Q: The target is a DUF5333 domain-containing protein from Paracoccaceae bacterium.

Target sequence: MKFLIIMAVTCSVSISCASGKPLLIENDKIWSKLLEISVANKITEECESIDARKIKGLFALLAIKNEAAQLGYTEVEIKEFIGNKENQEKLENDTDIYLTDNGVDLNKGATFCKFGRLEINKESIIGSLLRTK

Starting binder: DLIDELEKMEGEEFKKKFKKVIEKIGKETGNEKQAKEAIEVFEANGGEIKLPFSLSQLALLLSASAAQ

Here is the predicted structure of the unmutated complex.
Amino acid sequence: MKFLIIMAVTCSVSISCASGKPLLIENDKIWSKLLEISVANKITEECESIDARKIKGLFALLAIKNEAAQLGYTEVEIKEFIGNKENQEKLENDTDIYLTDNGVDLNKGATFCKFGRLEINKESIIGSLLRTK
Amino acid sequence: DLIDELEKMEGEEFKKKFKKVIEKIGKETGNEKQAKEAIEVFEANGGEIKLPFSLSQLALLLSASAAQ
């Protein structure tokens, strides 16, 4: 008995875009990439012996923008996501949580340096945005 | 090596060389679209790449893209 595969095609269309894309903040893949850049940035702010790779950081940020565009978000939607003050505050808070979860004491600059060097030696995504002076 | 050298540059030397080096590498690696986007952000920020990167830098890029 062949029941109508039309249902599957209709579901496909409904899932892909029409009924409200998930909010960008809910996309864990995009958010984790923003978080990695934010963590690298905080390390360079707190650790004088580590510099950011500013050009690699720029390309990483542009890659995130392009990923959101490929998912079907308009430039207006991406701009509103980026400009949202609550999203910026969440990213800052999540950055601090990430660092403390990895053994960084936010009041001790040396712990940022230790973590940054571990990430560089590990060749992690965070470490790829950093270099020792 | 060109990117590593550019990363170490500061001030007017960096501003002078950024566009040319990024265009060259974009052409050589087949990443011309990405190179163009990077240069657009750079120029929109007055010829600087400030760290920390902020979401405002990406917003400037989106404003420039919307004009196209």

A: All structures and binding effects here are computed from modelled interfaces, not measured.

Q: The first variant pairs L6I in the binder's first helix with S65Y in its fourth. L6 packs against target I55, while S65 only grazes target K65 and E75. What happens?

A: The modelled interface deteriorates, and no reliable pose emerges. Isoleucine's branching may fit poorly, or tyrosine may be too bulky, but the effects can't be separated. The starting design remains the running best.

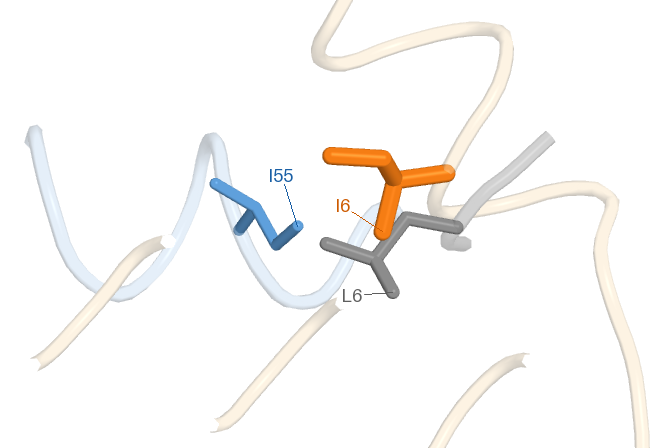
L6I beside target I55, with the old side chain gray, the new one orange and target residues blue. Here and below, any dashes link polar atoms that lie close in one sampled model; a bond that most other predictions lack is treated as absent in the text.

Q: What about I22H, L55V and L62F? Binder I22, in the second helix, rests on target F59. In the fourth, L55 meets target I82 and Q88, and L62 meets target K65, I78 and K79.

A: The trio is predicted to weaken binding and is dropped. The binder's placement becomes uncertain. Three hydrophobic contacts change in polarity or size at once, so any could be responsible.

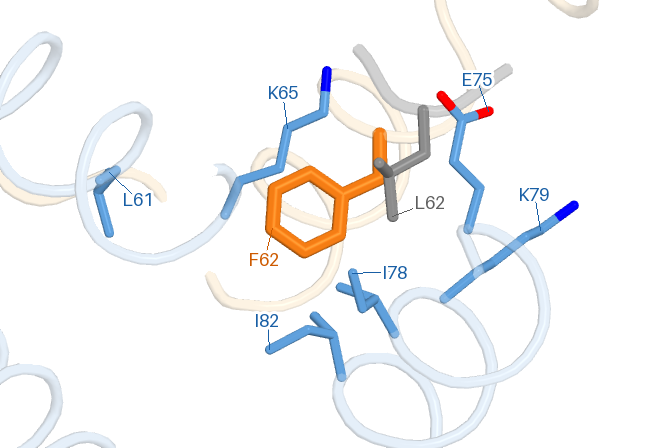
L62F among target L61, K65, I78, K79 and I82.

Q: And E7I with L51F? Binder E7, in the first helix, lies against target R53, K54 and I55 and hydrogen-bonds to the target backbone from K54 to K56. Binder loop residue L51 touches target A52 and K54.

A: The modelled interface deteriorates, with no dependable pose, and neither substitution is kept. Isoleucine's side chain cannot form glutamate's hydrogen bonds, which makes E7I a plausible cause.

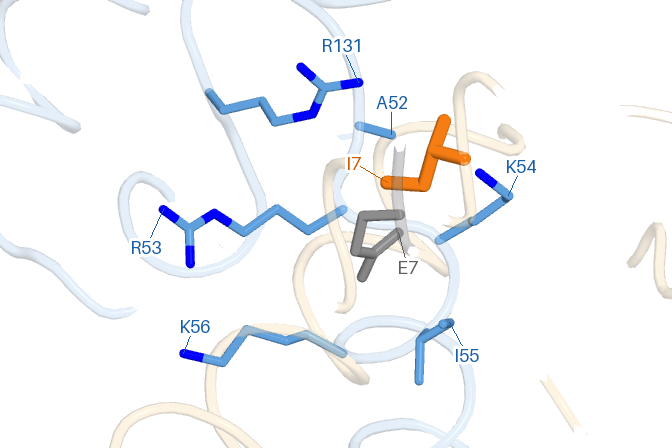
E7I, overlaid on the earlier pose, near target R53, K54, I55 and K56.

Q: Binder A59, in the fourth helix, just brushes target I82. What does A59Q do?

A: Predicted binding is about the same, so the starting design stays. Glutamine reaches target I82, and binder F53 picks up target I37, but these contacts apparently add little.

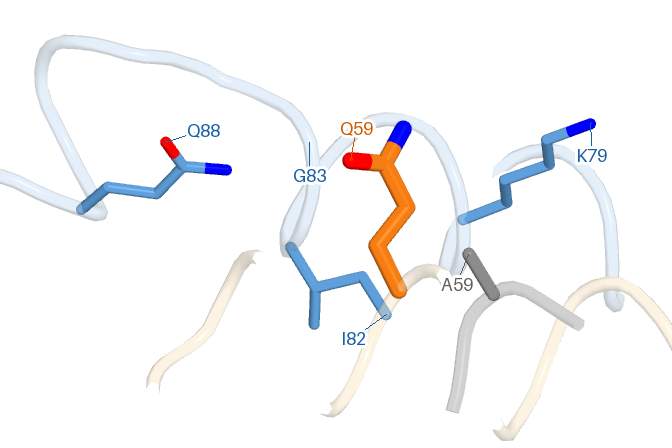
A59Q near target K79, I82, G83 and Q88.

Q: Suppose L51F comes with I3L. Binder I3, in the first helix, packs on target I55, and L51 on target A52 and K54.

A: The modelled interface improves, making this the running best. L3 touches both target I55 and K56, while F51 has no consistent target contact. Leucine's different reach may help, though neither substitution is isolated. Since F51 is tolerated here, suspicion for the earlier loss falls further on E7I.

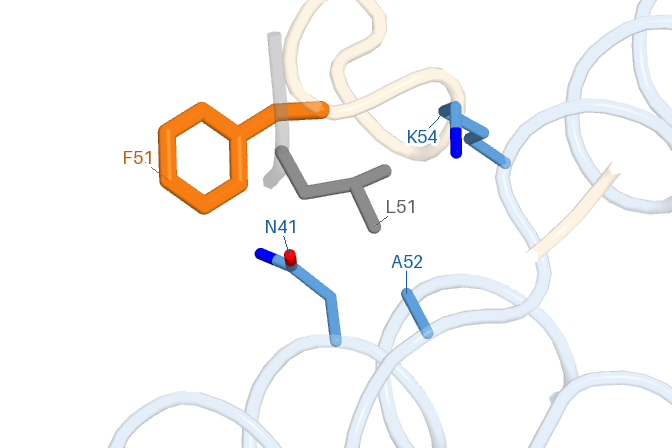
L51F near target N41, A52 and K54.

Q: How do E7D and L62W fare? Binder E7 holds the backbone of target K54 to K56, and binder L62 now leans on target K65.

A: They are predicted to weaken binding and are discarded. W62 spreads over target L34, I64, K65, I78 and I82 and hydrogen-bonds to the backbone of target L61. D7 forms salt bridges with target K54 and R131 but loses the hydrogen bond to K56 and the packing on K54 and I55. Binder S63 also leaves target K79. The additions apparently fail to offset the losses.

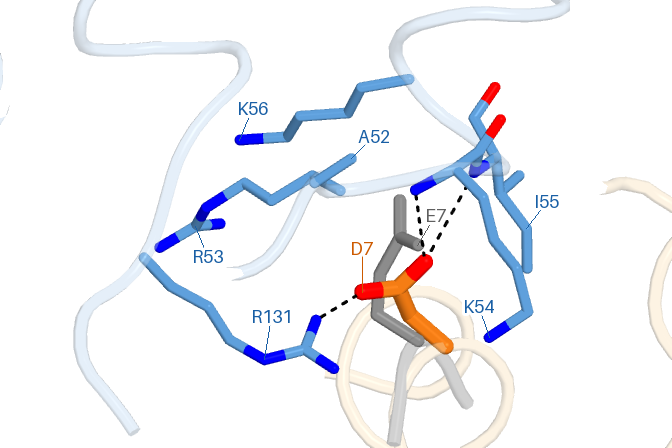
E7D among target R53, K54, I55, K56 and R131.

Q: What about E7D alone, shortening the side chain that binds that stretch of target backbone?

A: The modelled interface deteriorates again, so E7 stays. The same salt bridges form, the hydrogen bond to target K56 disappears, and binder L3 loses target I55. The charge is unchanged, so glutamate's extra carbon probably supplies the reach this site needs.

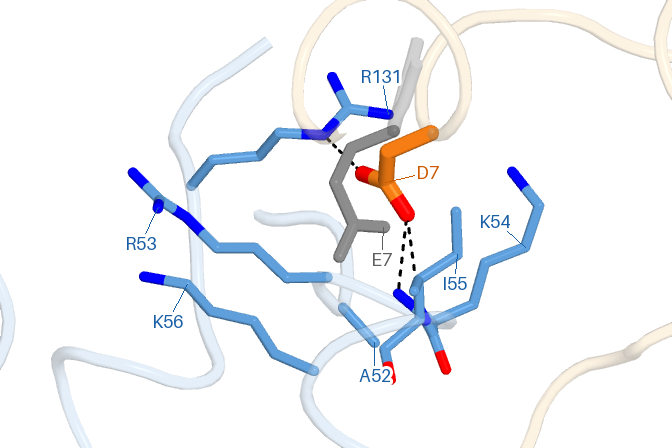
E7D on its own, facing target R53 through K56 and R131.

Q: Binder L58, in the fourth helix, packs against target L61 and I82. What follows from L58A?

A: It is predicted to strengthen binding and joins the running best. A58 retains only target L61, and binder E7 loses its packing on target K54, but binder F51 now reaches target I37. A smaller side chain may let the neighbouring loop settle closer.

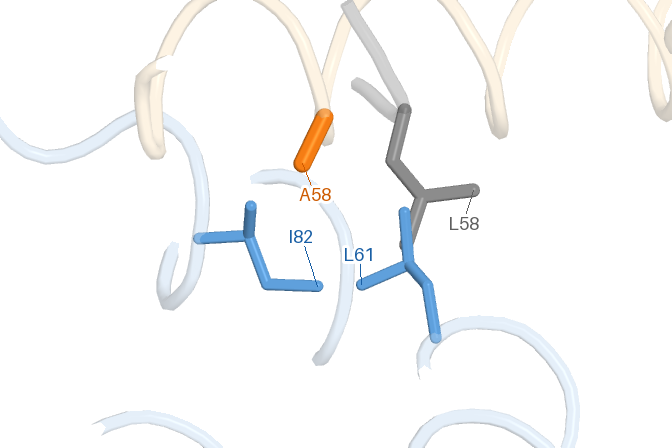
L58A beside target L61 and I82.

Q: Now take E7D with A58R. Binder E7 still grips the target backbone, and A58 sits against target L61.

A: The modelled interface deteriorates, and the running best stands. The pose shifts, with R58 only skimming target I82 and Q88. D7 pairs with target R131 but again misses K56. Binder L3 loses target I55, binder L55 loses target I82, and binder E37 loses its salt bridge to target K65. Arginine may crowd the site, although E7D is already unfavorable alone.

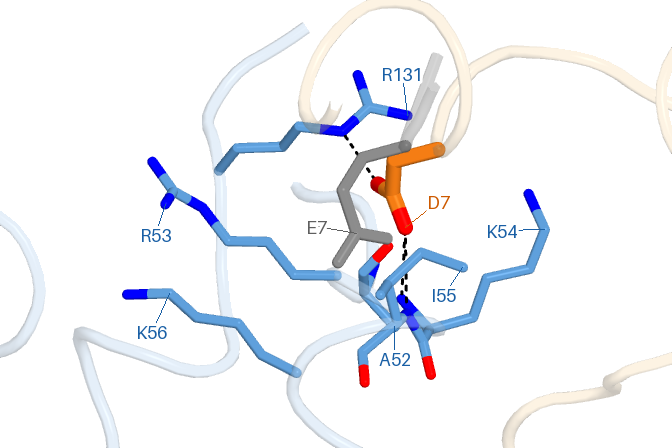
E7D with target R53, K54, I55, K56 and R131 around it.

Q: In the binder's first helix, D4 forms a salt bridge with target R53 and L6 covers target I55. What do D4Y and L6E do?

A: They are predicted to weaken binding greatly and are set aside. No trustworthy pose remains. One removes a charge pair and the other puts a charge against a hydrophobic side chain, and both could contribute.

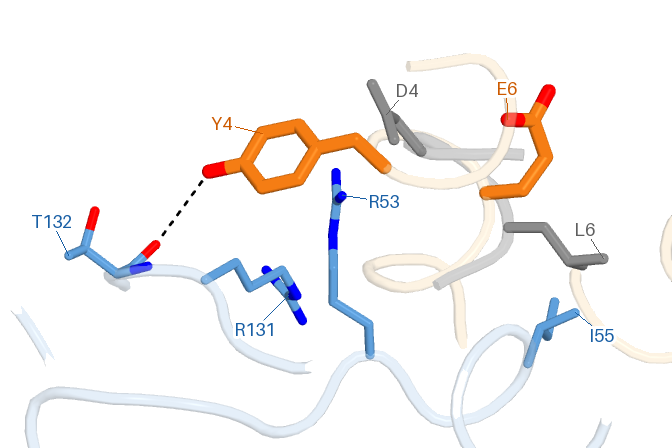
D4Y and L6E near target R53, I55 and R131.

Q: How about A59K and A66L in the fourth helix? Binder A59 now rests on target I82, and A66 hardly reaches target E75.

A: The modelled interface improves, and both enter the running best. K59 keeps target I82, while L66 packs along target K65, E75 and K79. The binder's loop also rearranges: P52 trades target N41 and E45 for G57 and L61, and F53 trades target L61 for N41. Leucine may help by covering the carbon stems of those charged side chains, but the credit can't be divided.

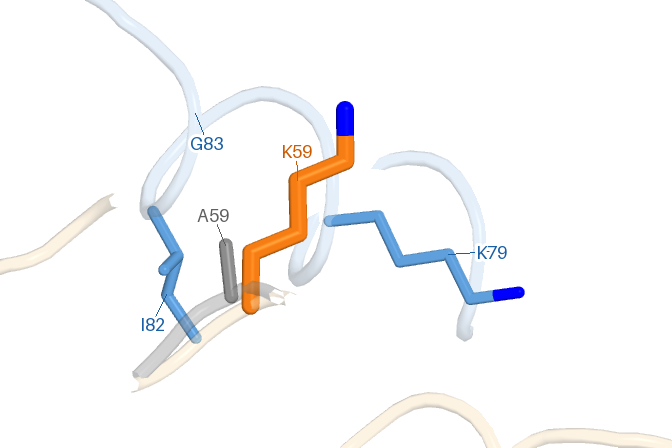
A59K near target K79, I82 and G83.

Q: Consider F53L and L55T. Binder F53, in the loop, touches target N41, and binder L55 lies against target I82, N87, Q88 and L91.

A: The modelled interface deteriorates sharply, leaving no credible pose, and both are dropped. Short, polar threonine probably cannot fill leucine's place. The earlier variant containing L55V also lost its pose, though neither tests that position alone.

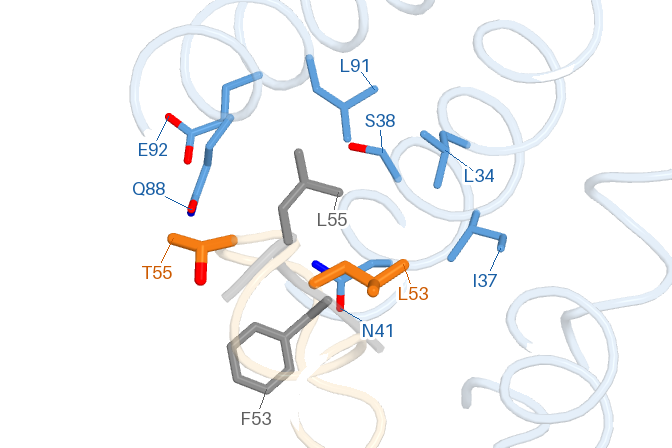
L55T and F53L, overlaid on the earlier pose, near target I37, N41, Q88 and L91.

Q: What of Q34M, F53S and L61I? Binder Q34, in the third helix, now only grazes target F59. Binder F53 touches target N41, and binder L61, in the fourth helix, meets the target's own L61.

A: Together they are predicted to strengthen binding and become the running best. M34 packs on target F59, L62 and A63, a hydrophobic patch that plausibly suits methionine better than glutamine. The backbone of S53 hydrogen-bonds to target N41, I61 keeps target L61, and binder P52 gains target I37. No single substitution can claim the gain, but position 53 evidently needs no aromatic ring.

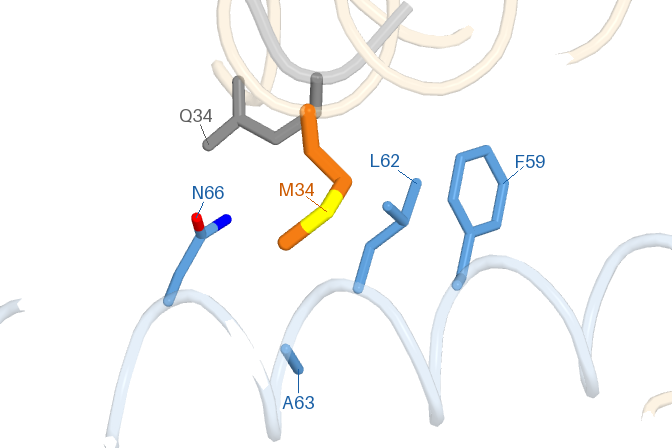
Q34M beside target F59, L62, A63 and N66.

Q: Binder loop residue I49 packs on target K54 and L58, and binder S65 now hydrogen-bonds to target K65. What comes of I49V with S65A?

A: The modelled interface holds level, and neither is adopted. V49 keeps both partners, while A65 merely brushes target L62. Binder E7 swaps a backbone hydrogen bond to target K54 for packing. The serine's hydrogen bond seems dispensable.

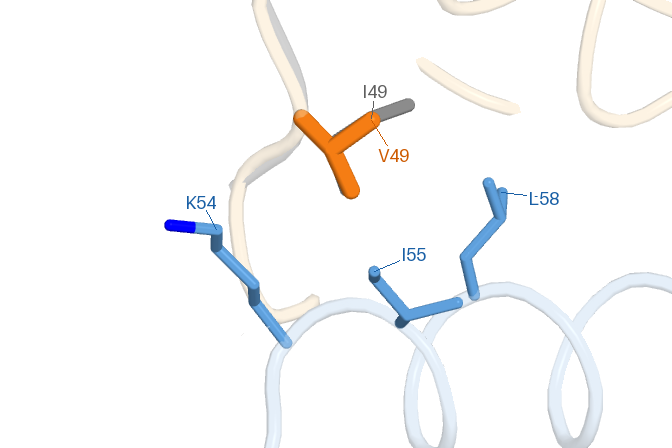
I49V near target K54, I55 and L58.

Q: And L62V, where the binder's leucine touches target L61, K65 and I82?

A: Predicted binding hardly changes, so L62 stays. Valine keeps target L61 and K65 but loses I82, and binder S65 loses its hydrogen bond. A smaller hydrophobic side chain appears sufficient.

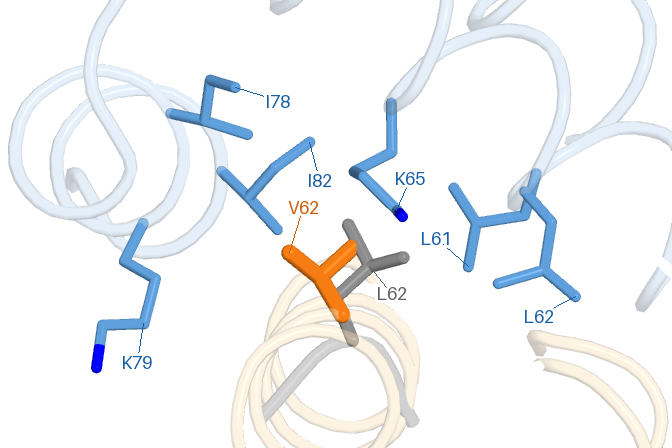
L62V among target L61, K65, I78 and I82.

Q: Binder S54, in the loop, has no lasting contact with the target. What does S54T do?

A: It leaves the modelled interface about as it was and isn't kept. Threonine only just reaches target Q88, probably too lightly to matter.

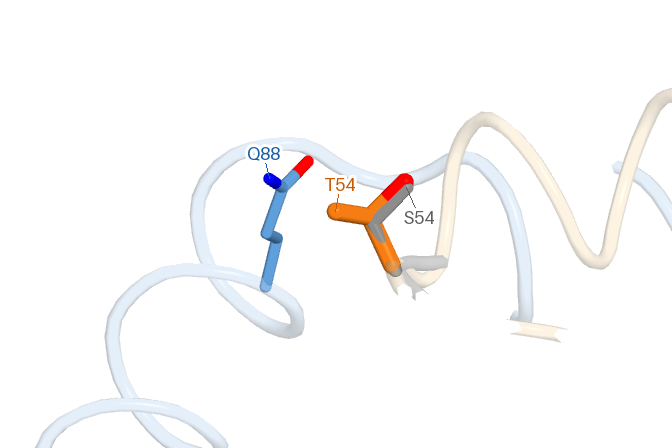
S54T near target Q88.

Q: What happens with L3N and L6A? Both binder leucines pack on target I55, and L3 also meets target K56.

A: A large weakening of binding is predicted, so the leucines remain. N3 still touches both partners, but A6 scarcely reaches target I55. Binder E7 loses hydrogen bonds to target K54 and K56, and binder M9 loses its backbone bond to K54. New salt bridges from binder D4 and E7 to target R131 don't compensate. Thinning the hydrophobic cover on I55 probably loosens the surrounding hydrogen bonds too.

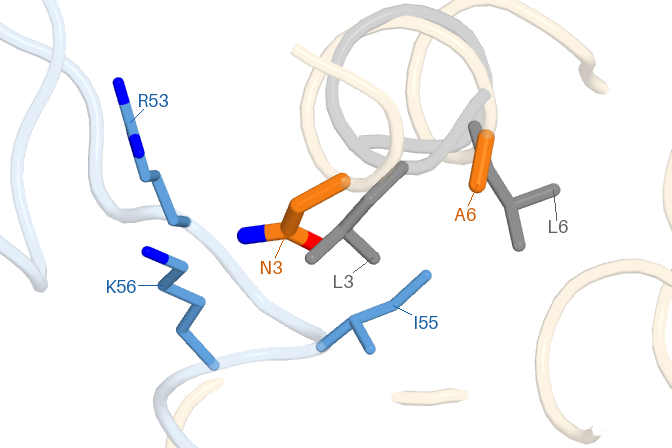
L3N and L6A near target R53, I55 and K56.

Q: How does I49V do with K17N? Binder I49 touches target K54 and L58, while K17, in the second helix, makes no regular target contact.

A: Predicted binding is much the same, and the running best is unchanged. N17 stays clear of the target and V49 again keeps its partners, though binder M9 loses its backbone bond to target K54. Either branched side chain seems adequate at 49.

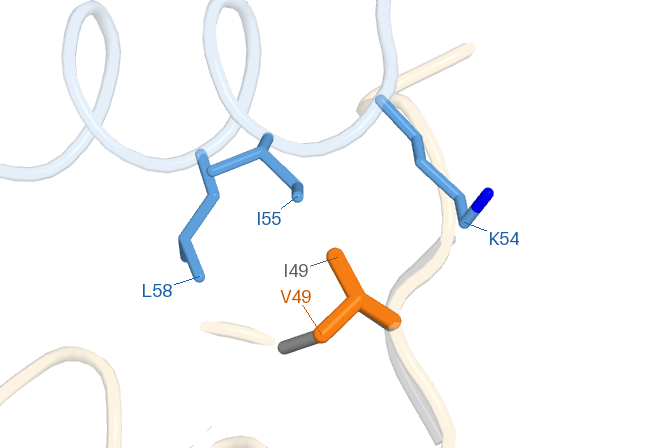
I49V alongside target K54, I55 and L58.

Q: What about E37M, F51W and I61L? Binder E37, in the third helix, packs on target L62, forms a salt bridge with K65 and hydrogen-bonds to N66. Binder F51 now nestles among target I37, N41, A52, R53, K54, G57 and L129, and binder I61 touches target L61.

A: The modelled interface deteriorates, and none is retained. M37 packs on target L62 and K65 but forfeits both polar bonds. W51 adds target A40 and a hydrogen bond to N41, and binder K59 gains target K79. However, binder P52 loses target I37 and G57, and binder L61 barely reaches its partner. The lost polar bonds or crowding by tryptophan could explain it.

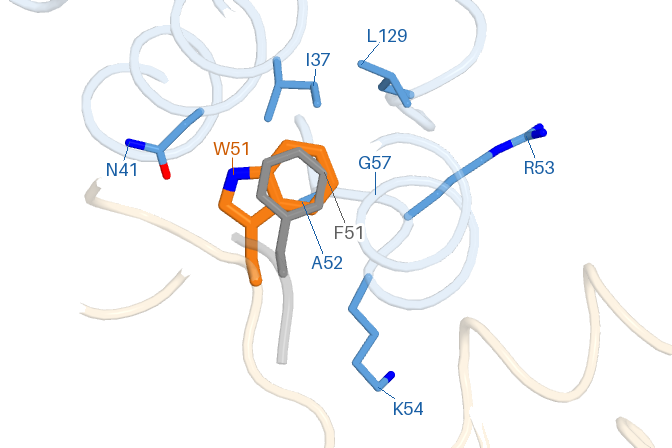
F51W among target I37, N41, A52, K54, G57 and L129.

Q: Which design is best overall?

A: The one carrying I3L, Q34M, L51F, F53S, L58A, A59K, L61I and A66L. It has a confidently modelled interface and is predicted to bind far better than the start.

Its sequence: DLLDELEKMEGEEFKKKFKKVIEKIGKETGNEKMAKEAIEVFEANGGEIKFPSSLSQAKLILSASLAQ

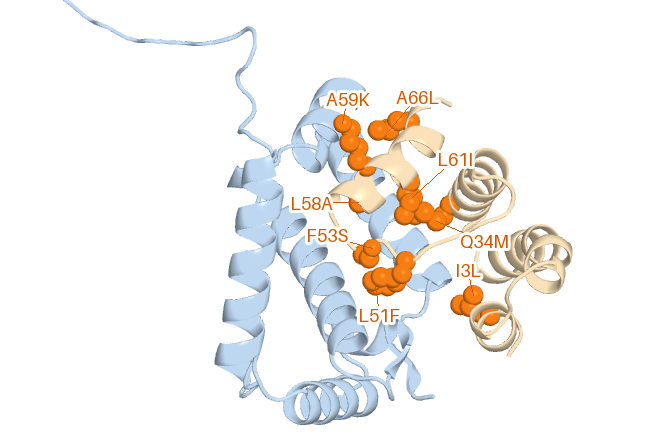
The final complex, with the target pale blue, the binder pale orange and side chains that differ from the start as orange spheres.

Q: What does this target want from a binder?

A: The predictions favor hydrophobic cover for target I55, from leucines at binder positions 3 and 6 and phenylalanines at 14 and 18. Beside these, glutamate at 7 binds the backbone of target K54 to K56, and aspartate at 4 pairs with target R53.

Target L58, F59 and L62 take hydrophobic partners, including binder I22, M34, A38 and V41, with binder E37 engaging target K65 and N66. The favored loop places phenylalanine at 51 between target I37 and K54. In the fourth helix, the models favor leucine at 55, a small residue at 58 and leucine at 66, while 49 in the loop and 62 in this helix tolerate valine.

The predictions argue most clearly against shortening E7. From combined substitutions, they also discourage small or polar replacements at 3, 6 and 55, removing the charges at 4 and 37, and very bulky residues at 51, 58 and 62. Extra contacts tend not to help when that backbone grip or the cover on target I55 is lost.